Researcher: The target is a DUF3168 domain-containing protein from Clostridium.

Target sequence: MNKLTLYYDELEKVLPTATTYIEPTFKFTGDNLAIEVKIGEDIQDLSYYEGITLVIRVVGIIEQQFDIINKTFEIDKLVNNFKFSNLDRIVRENIYYSNYIDKDKFNTVLMYKIRNYK

Starting minibinder: GRRVADVRLDDNISVDIYEDGDRYVARVRVRESDLSRLLDRPYAYDRDDDDPGVAVFPLSMPPTADAQNFDLGDRRLSVVRDGDRWRLYEN

Modelled complex:
């Protein structure tokens, strides 16, 4: 079993409403927020450590900007320094938080590495 | 990807913008001598291919956004697109 499957399985328990893909038909009505998790889009493998990219995006209507930001940092509290069953750990990237408006949606991005020091 | 912009805040901090298909990819470039002043633990970072004294950090840039806000240490920065031009400034 590859490590990505383990990471997705264990993060699903921490973030049960998150998906790996936000459907184009997702309904942003009311106070719904979409949470997207992407693991392994980049992998850094050095002699003394391995780093696998983890990106979490929170999306909603612009009117809910502060709810989206609050949710983002609630997620960060759960995810930062999380330790998987294989002892790999989630640590923040050096630039770990950003946000943008894309069309009519406010987006936040959290960027981490899943690291194992060798 | 094709680099479409190289925008500078000052002598030490800049952002390269690459077009990759129908999305943009941004890389934040920081002169290495400033890293300990800006970041507590700047471990495991890439270096610029052409200037090894420059650290490079990824920034997830959306394909259609006009601006992206991010933190570099305690400093809040924005990379902004206006038509065909890009700018980098501190908030």

Every structure here, and every gain, loss or tie, is a computational estimate rather than a measurement.

What is the verdict on the binder edits Leu39Asn + Ala44Glu + Leu59Ala + Phe70Tyr?

Modeller: Predicted to be highly detrimental, with no reliable placement on the target. In the starting binder, Leu39 rests against target Asn94, Ala44 against target Tyr49, and Phe70 against target Ile95 and Ser98, which Leu59 only grazes. Each edit adds polarity or removes nonpolar bulk, but none can be blamed individually.

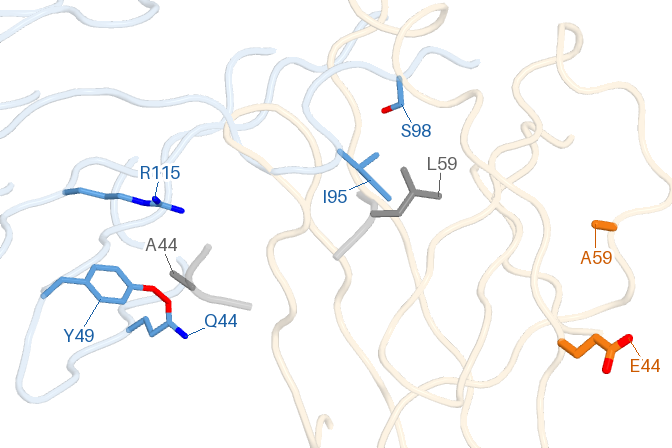
Ala44Glu and Leu59Ala on the starting pose near target Tyr49, Ile95 and Ser98, with old side chains gray, new ones orange and target residues blue. The close-ups each come from a single predicted structure, whose polar contacts are dashed; the discussion ignores those that don't recur across predictions.

Researcher: Is binding impaired by Ala44Ile?

Modeller: Yes, severely in the prediction, and the pose becomes uncertain. Isoleucine keeps this loop position nonpolar, so the likely trouble is size: the space beside target Tyr49 may suit only a small side chain.

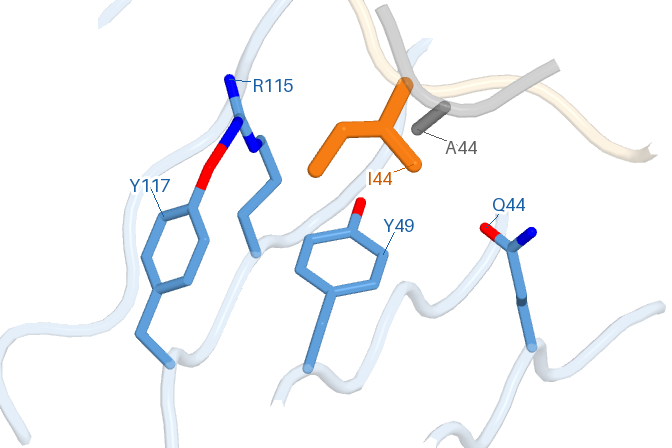
Ala44Ile near target Gln44, Tyr49 and Arg115.

Researcher: Does Phe70Gln weaken or strengthen the grip?

Modeller: It greatly weakens the modelled grip, leaving no trustworthy pose. From the binder's fifth strand, the phenyl ring covers target Ile95 and Ser98. A flexible, polar amide is probably a poor cover for isoleucine.

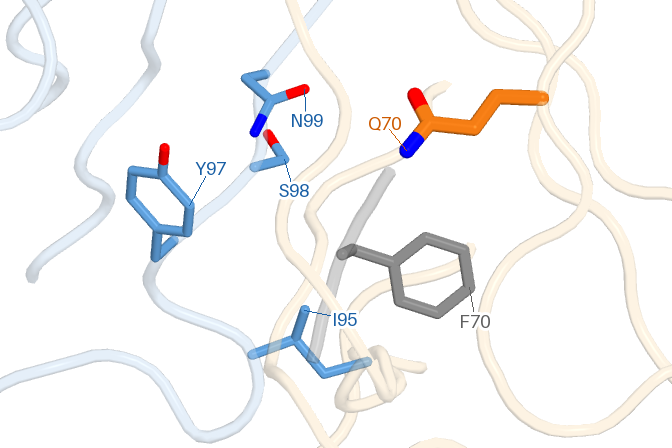
Phe70Gln on the starting pose, near target Ile95 and Ser98.

Researcher: Does Pro58Arg give better affinity than the starting design has?

Modeller: Yes, better predicted affinity, and this becomes the current lead. Proline, in the fourth strand, skims target Glu93 and Met111; arginine skims only Met111. Elsewhere, binder Thr64 gains contact with target Lys103, while binder Asp46 loses its hydrogen bond to target Gln44. Arginine's own contacts don't explain the gain, though removing a proline may ease the strand's geometry.

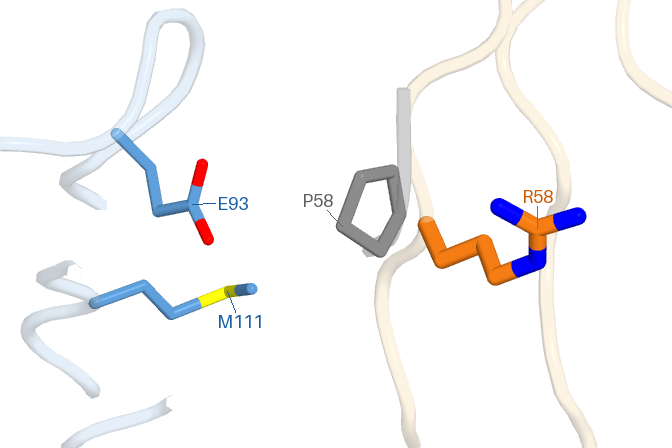
Pro58Arg near target Glu93 and Met111.

Researcher: Your verdict on Ala67Gly?

Modeller: Beneficial in the model, so the current lead now carries Pro58Arg + Ala67Gly. This fifth-strand residue hardly touches the target in either form. However, binder Met61 now lies against target Tyr100, and binder Asp66 forms a backbone hydrogen bond with target Ile101. Glycine's flexibility may let the neighbouring backbone extend its pairing with the target strand.

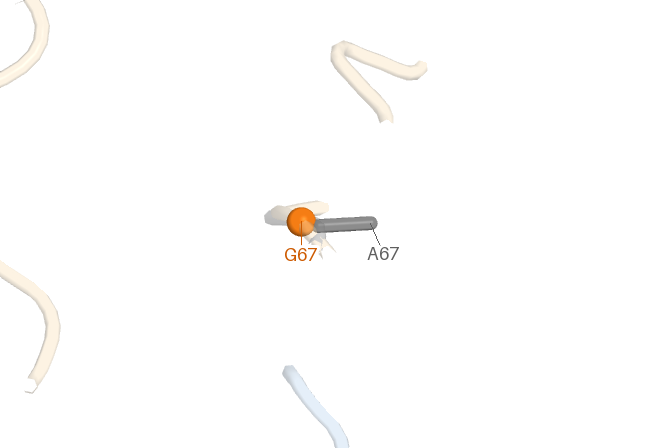
Ala67Gly, with no target residue close enough to draw.

Researcher: Does binding suffer with Tyr45Lys + Arg58Lys + Thr64Leu + Asp66Ser?

Modeller: Yes, predicted binding falls sharply. Leucine gives up Thr64's hydrogen bond to target Asp102 and its contact with target Lys103. Serine loses Asp66's backbone bond to target Ile101, and neither lysine keeps its predecessor's faint contact. The pose shifts, breaking contacts with target Asn94 and Ile95 too. The individual edits' shares are unclear.

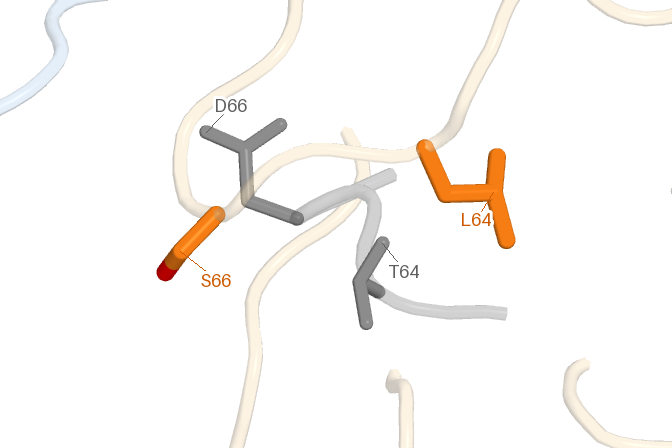
Thr64Leu and Asp66Ser, with the old binder laid onto the new pose and no target residue close enough to draw.

Researcher: Which way does Tyr43Gln + Leu59Asn + Gln68Thr + Asp71Arg move the grip?

Modeller: Toward a much weaker predicted grip, with no dependable pose. In the current lead, loop residue Tyr43 lies against target Val91, Lys113 and Arg115 and has a backbone hydrogen bond to target Asn94. Binder Gln68 hydrogen-bonds to target Ser98, Asp71 pairs with target Tyr97's backbone, and Leu59 meets target Ile95 and Met111. Asparagine seems ill suited to that greasy pair, but its effect isn't isolated.

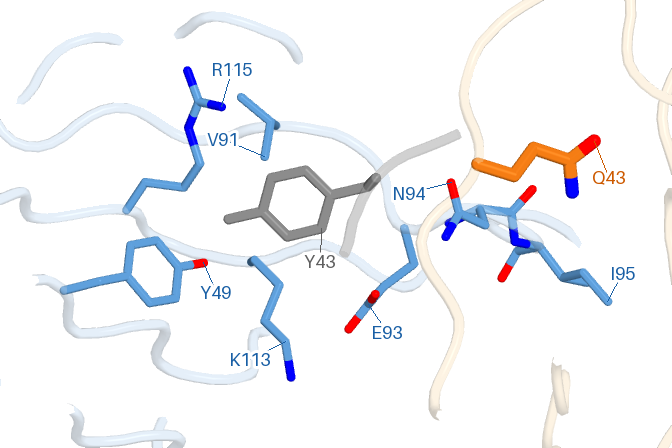
Tyr43Gln on the current lead's pose, near target Val91, Asn94, Lys113 and Arg115.

Researcher: Does Ala65Phe beat the current lead on affinity?

Modeller: No, computed affinity is far poorer. The loop alanine sits against target Tyr100, whereas phenylalanine finds no stable contact. The pose moves, separating binder Leu59 from target Met111, Met61 from target Tyr100, and Pro62 from target Asp102. The ring appears too large for this spot.

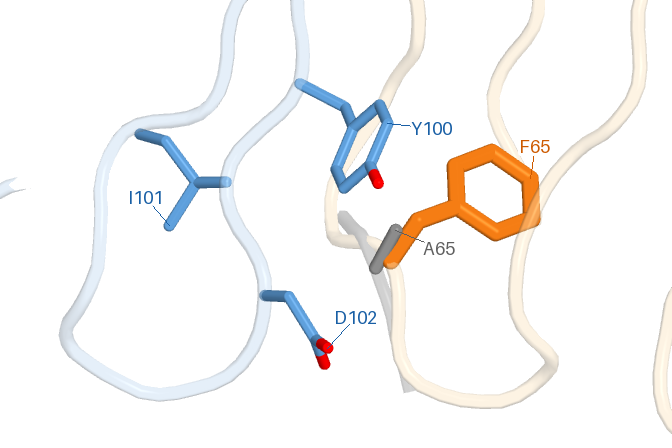
Ala65Phe near target Tyr100, Ile101 and Asp102.

Researcher: And the verdict on Ala65Ile?

Modeller: Strongly detrimental, by prediction. Isoleucine touches target Tyr100 and Asp102, and binder Gln68 also reaches that tyrosine. Yet the same Leu59, Met61 and Pro62 contacts disappear. A bigger side chain here seems to gain contact at its neighbours' expense.

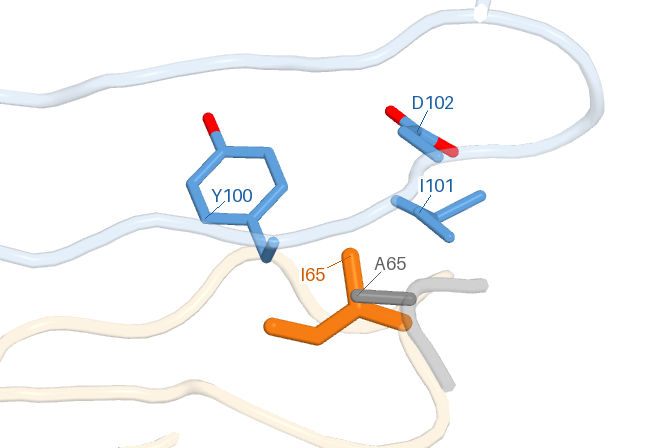
Ala65Ile near target Tyr100 and Asp102.

Researcher: Is binding impaired by Leu39Ile + Tyr43Phe + Ala65Met + Asp66Asn?

Modeller: Yes, heavily, as modelled. Ile39 still meets target Asn94 and Met65 target Tyr100, but Phe43 keeps only target Val91, and Asn66 loses the backbone bond to target Ile101. The binder's Leu59, Met61 and Pro62 contacts go again, which fits crowding at position 65, although the other edits may contribute.

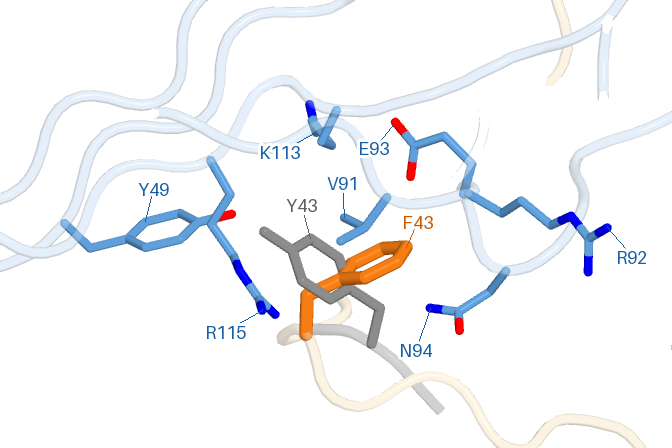
Tyr43Phe near target Val91, Asn94, Lys113 and Arg115.

Researcher: Does Phe70Asn loosen or tighten the grip?

Modeller: It is expected to loosen it greatly, and the binder has no convincing placement. Like glutamine, asparagine puts a polar amide where a ring covered target Ile95 and Ser98. Together they suggest a need for a broad hydrophobic surface.

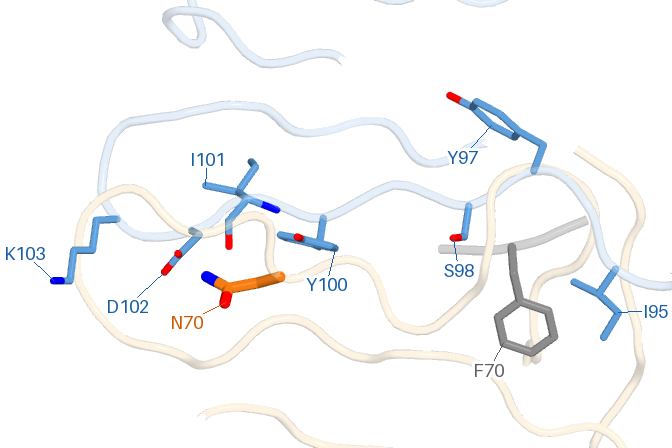
Phe70Asn on the current lead's pose, near target Ile95 and Ser98.

Researcher: Does Asp71Met offer better affinity than the current lead?

Modeller: No, predicted affinity is about equal, and the current lead stays. Both residues make the same backbone hydrogen bond with target Tyr97. Strand pairing uses main-chain atoms, which probably explains why such different side chains serve equally.

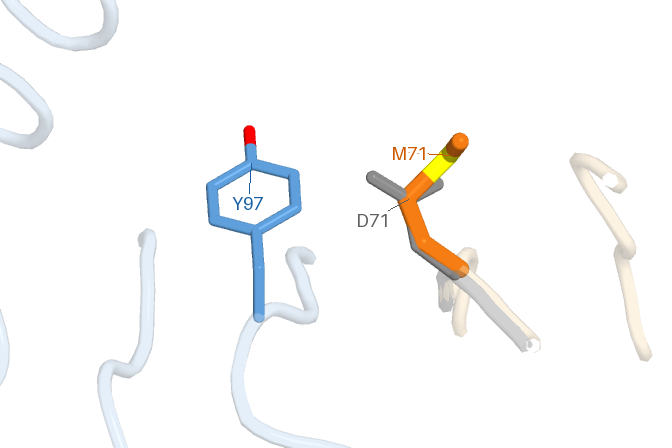
Asp71Met beside target Tyr97.

Researcher: What is the verdict on Pro62Asn + Asp71Val + Leu72Phe + Arg76Lys?

Modeller: Very detrimental in the prediction. Asn62 adds a hydrogen bond to target Tyr100 but loses proline's contact with target Asp102. Val71 drops the pairing with target Tyr97, Lys76 loses a faint touch on that residue, and Phe72 keeps leucine's contact with target Ile95. Binder Arg58, Ser60 and Gln68 gain contacts while Leu59, Met61 and Thr64 lose some. The rearrangement can't be traced to one edit.

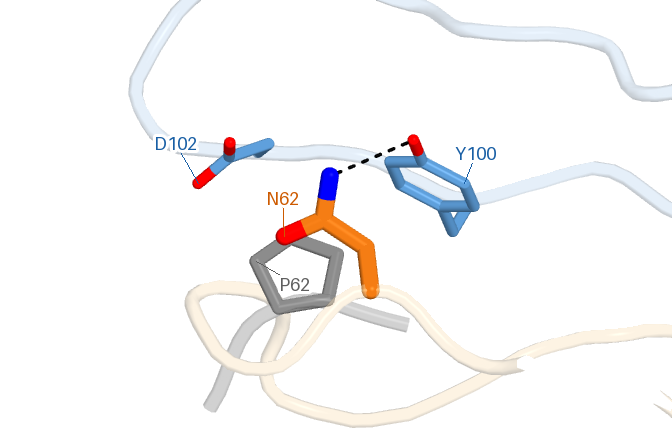
Pro62Asn near target Tyr100 and Asp102.

Researcher: Does Tyr43Leu harm binding?

Modeller: No, predicted binding is preserved, without displacing the current lead. Leucine keeps the contact with target Val91 and the backbone hydrogen bond to target Asn94, while letting go of target Lys113 and Arg115. The aromatic ring therefore looks dispensable.

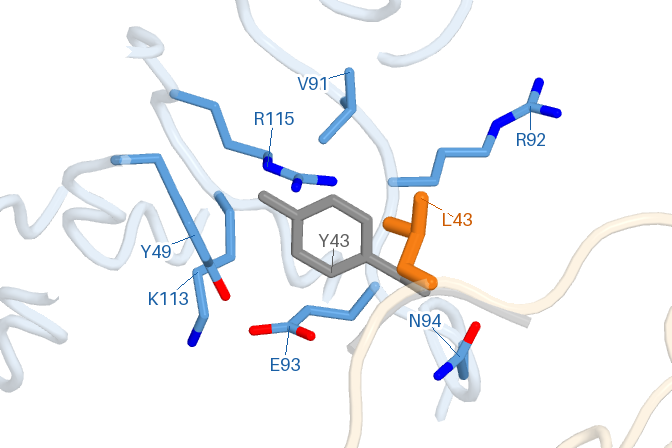
Tyr43Leu near target Val91, Asn94, Lys113 and Arg115.

Researcher: Is the grip weaker or stronger with Tyr43Glu + Tyr45Asp + Met61Gln + Thr64Val?

Modeller: Far weaker in the model, with the pose left in doubt. Acids replace the loop tyrosines near target Asn94, Met61 turns polar beside target Tyr100, and valine lacks the hydroxyl that threonine can offer target Asp102. Any of these could matter.

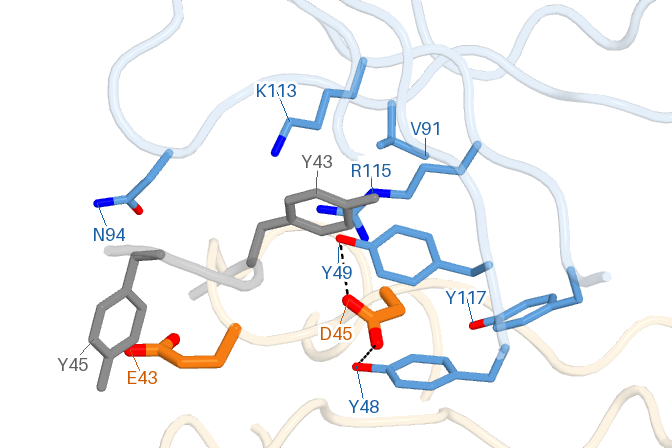
Tyr43Glu and Tyr45Asp near target Val91, Asn94, Lys113 and Arg115.

Researcher: Does Val28Ala + Asp66Leu + Phe70Val + Asp71Ser improve on the current lead's affinity?

Modeller: No, expected affinity is much poorer, and no credible pose emerges. Val28, in the third strand, and Phe70 both touch target Ile95, so shrinking them plausibly leaves it poorly covered. The residues pairing with target Ile101 and Tyr97 change too, so the cause remains open.

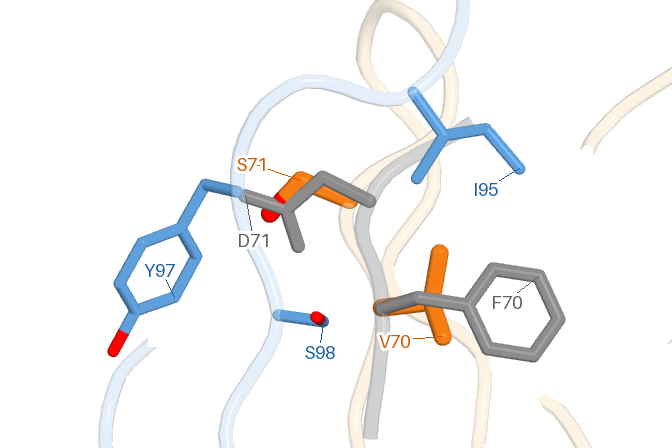
Phe70Val and Asp71Ser near target Ile95, Tyr97 and Ser98.

Researcher: Your verdict on Asn69Asp?

Modeller: Predicted to be highly detrimental. This fifth-strand asparagine holds target Asn99 through backbone pairing, further hydrogen bonding and close packing. Aspartate keeps only the pairing, and the pose shifts, costing contacts with target Asn94, Ile101 and Met111. The shapes are similar, so the likely cause is trading a neutral hydrogen-bond donor for a charged acceptor.

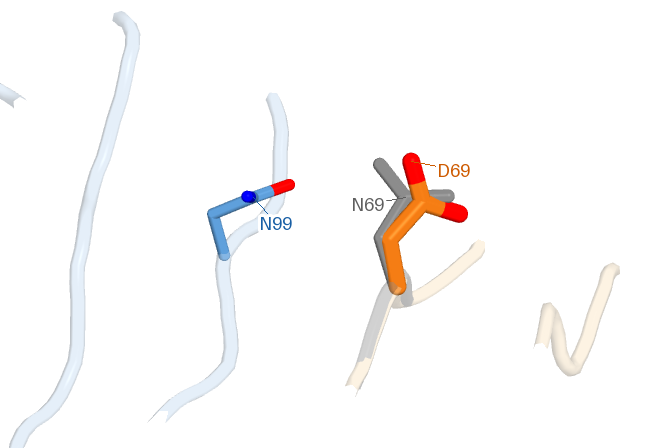
Asn69Asp beside target Asn99.

Researcher: Is binding impaired by Pro62Leu + Thr64Glu + Gln68Asn + Phe70Tyr?

Modeller: Yes, badly, according to the model, which cannot place the binder with confidence. The loop loses its rigid proline beside target Tyr100, and glutamate could repel target Asp102, threonine's former partner. Near target Ser98, binder residue 68 shortens and residue 70 gains a hydroxyl. Both designs containing Phe70Tyr fare poorly, but neither tests it alone.

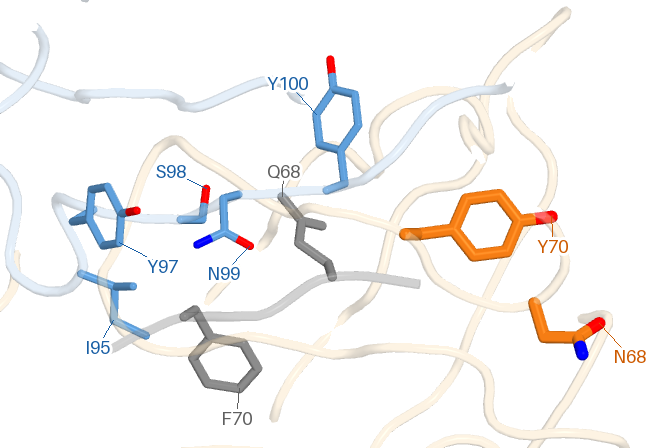
Gln68Asn and Phe70Tyr on the current lead's pose, near target Ile95 and Ser98.

Researcher: Does Tyr43Gln + Gly53Asn + Gln68Leu + Asp71Met weaken or strengthen the grip?

Modeller: It strengthens the predicted grip, making this the current lead. Gln43 keeps the backbone bond to target Asn94, nestles against that residue and hydrogen-bonds to target Arg115, replacing tyrosine's packing. Met71 still pairs with target Tyr97, and position 53 remains without lasting target contact. Leu68 gives up the hydrogen bond to target Ser98, and binder Leu59 leaves target Met111.

The polar link to Arg115 may help, but no edit earns sole credit. Asp71Met was neutral alone, and Tyr43Gln also appeared in a much poorer design with different companions.

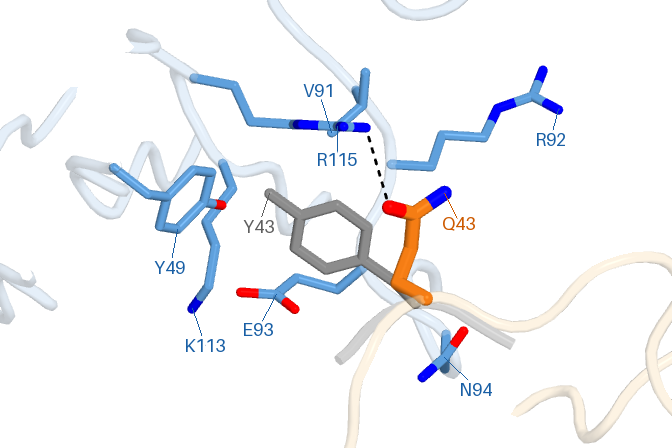
Tyr43Gln near target Asn94 and Arg115.

Researcher: Which design is best overall, and what does this target want?

Modeller: The current lead, carrying Tyr43Gln + Gly53Asn + Pro58Arg + Ala67Gly + Gln68Leu + Asp71Met. It is predicted to bind far better than the start, with a confidently modelled interface.

Final sequence: GRRVADVRLDDNISVDIYEDGDRYVARVRVRESDLSRLLDRPQAYDRDDDDPNVAVFRLSMPPTADGLNFMLGDRRLSVVRDGDRWRLYEN

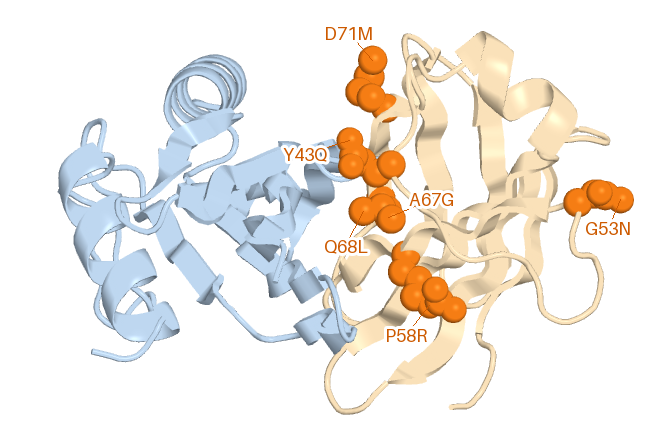
The final complex, with the target pale blue, the binder pale orange and side chains that differ from the start as orange spheres.

The predictions favor a binder that pairs its backbone with the target's strand, using positions 71, 69 and 66 against target Tyr97, Asn99 and Ile101. Glycine at binder position 67 seems to help that pairing, and position 69 prefers a neutral amide to an acid. They also favor hydrophobic cover for target Ile95, from binder Phe70 together with Val28, Phe57, Leu59 and Leu72.

Around target Tyr100 and Asp102, the favored arrangement is binder Met61, Pro62, a small Ala65 and a hydrogen-bonding Thr64. Binder Leu39, Phe57 and residue 43 meet target Asn94, with position 43 accepting tyrosine, leucine or, in the final combination, glutamine. Position 58 does better with arginine than proline.

The modelled results argue against polar amides at binder position 70, extra bulk at 44 or 65, and aspartate at 69.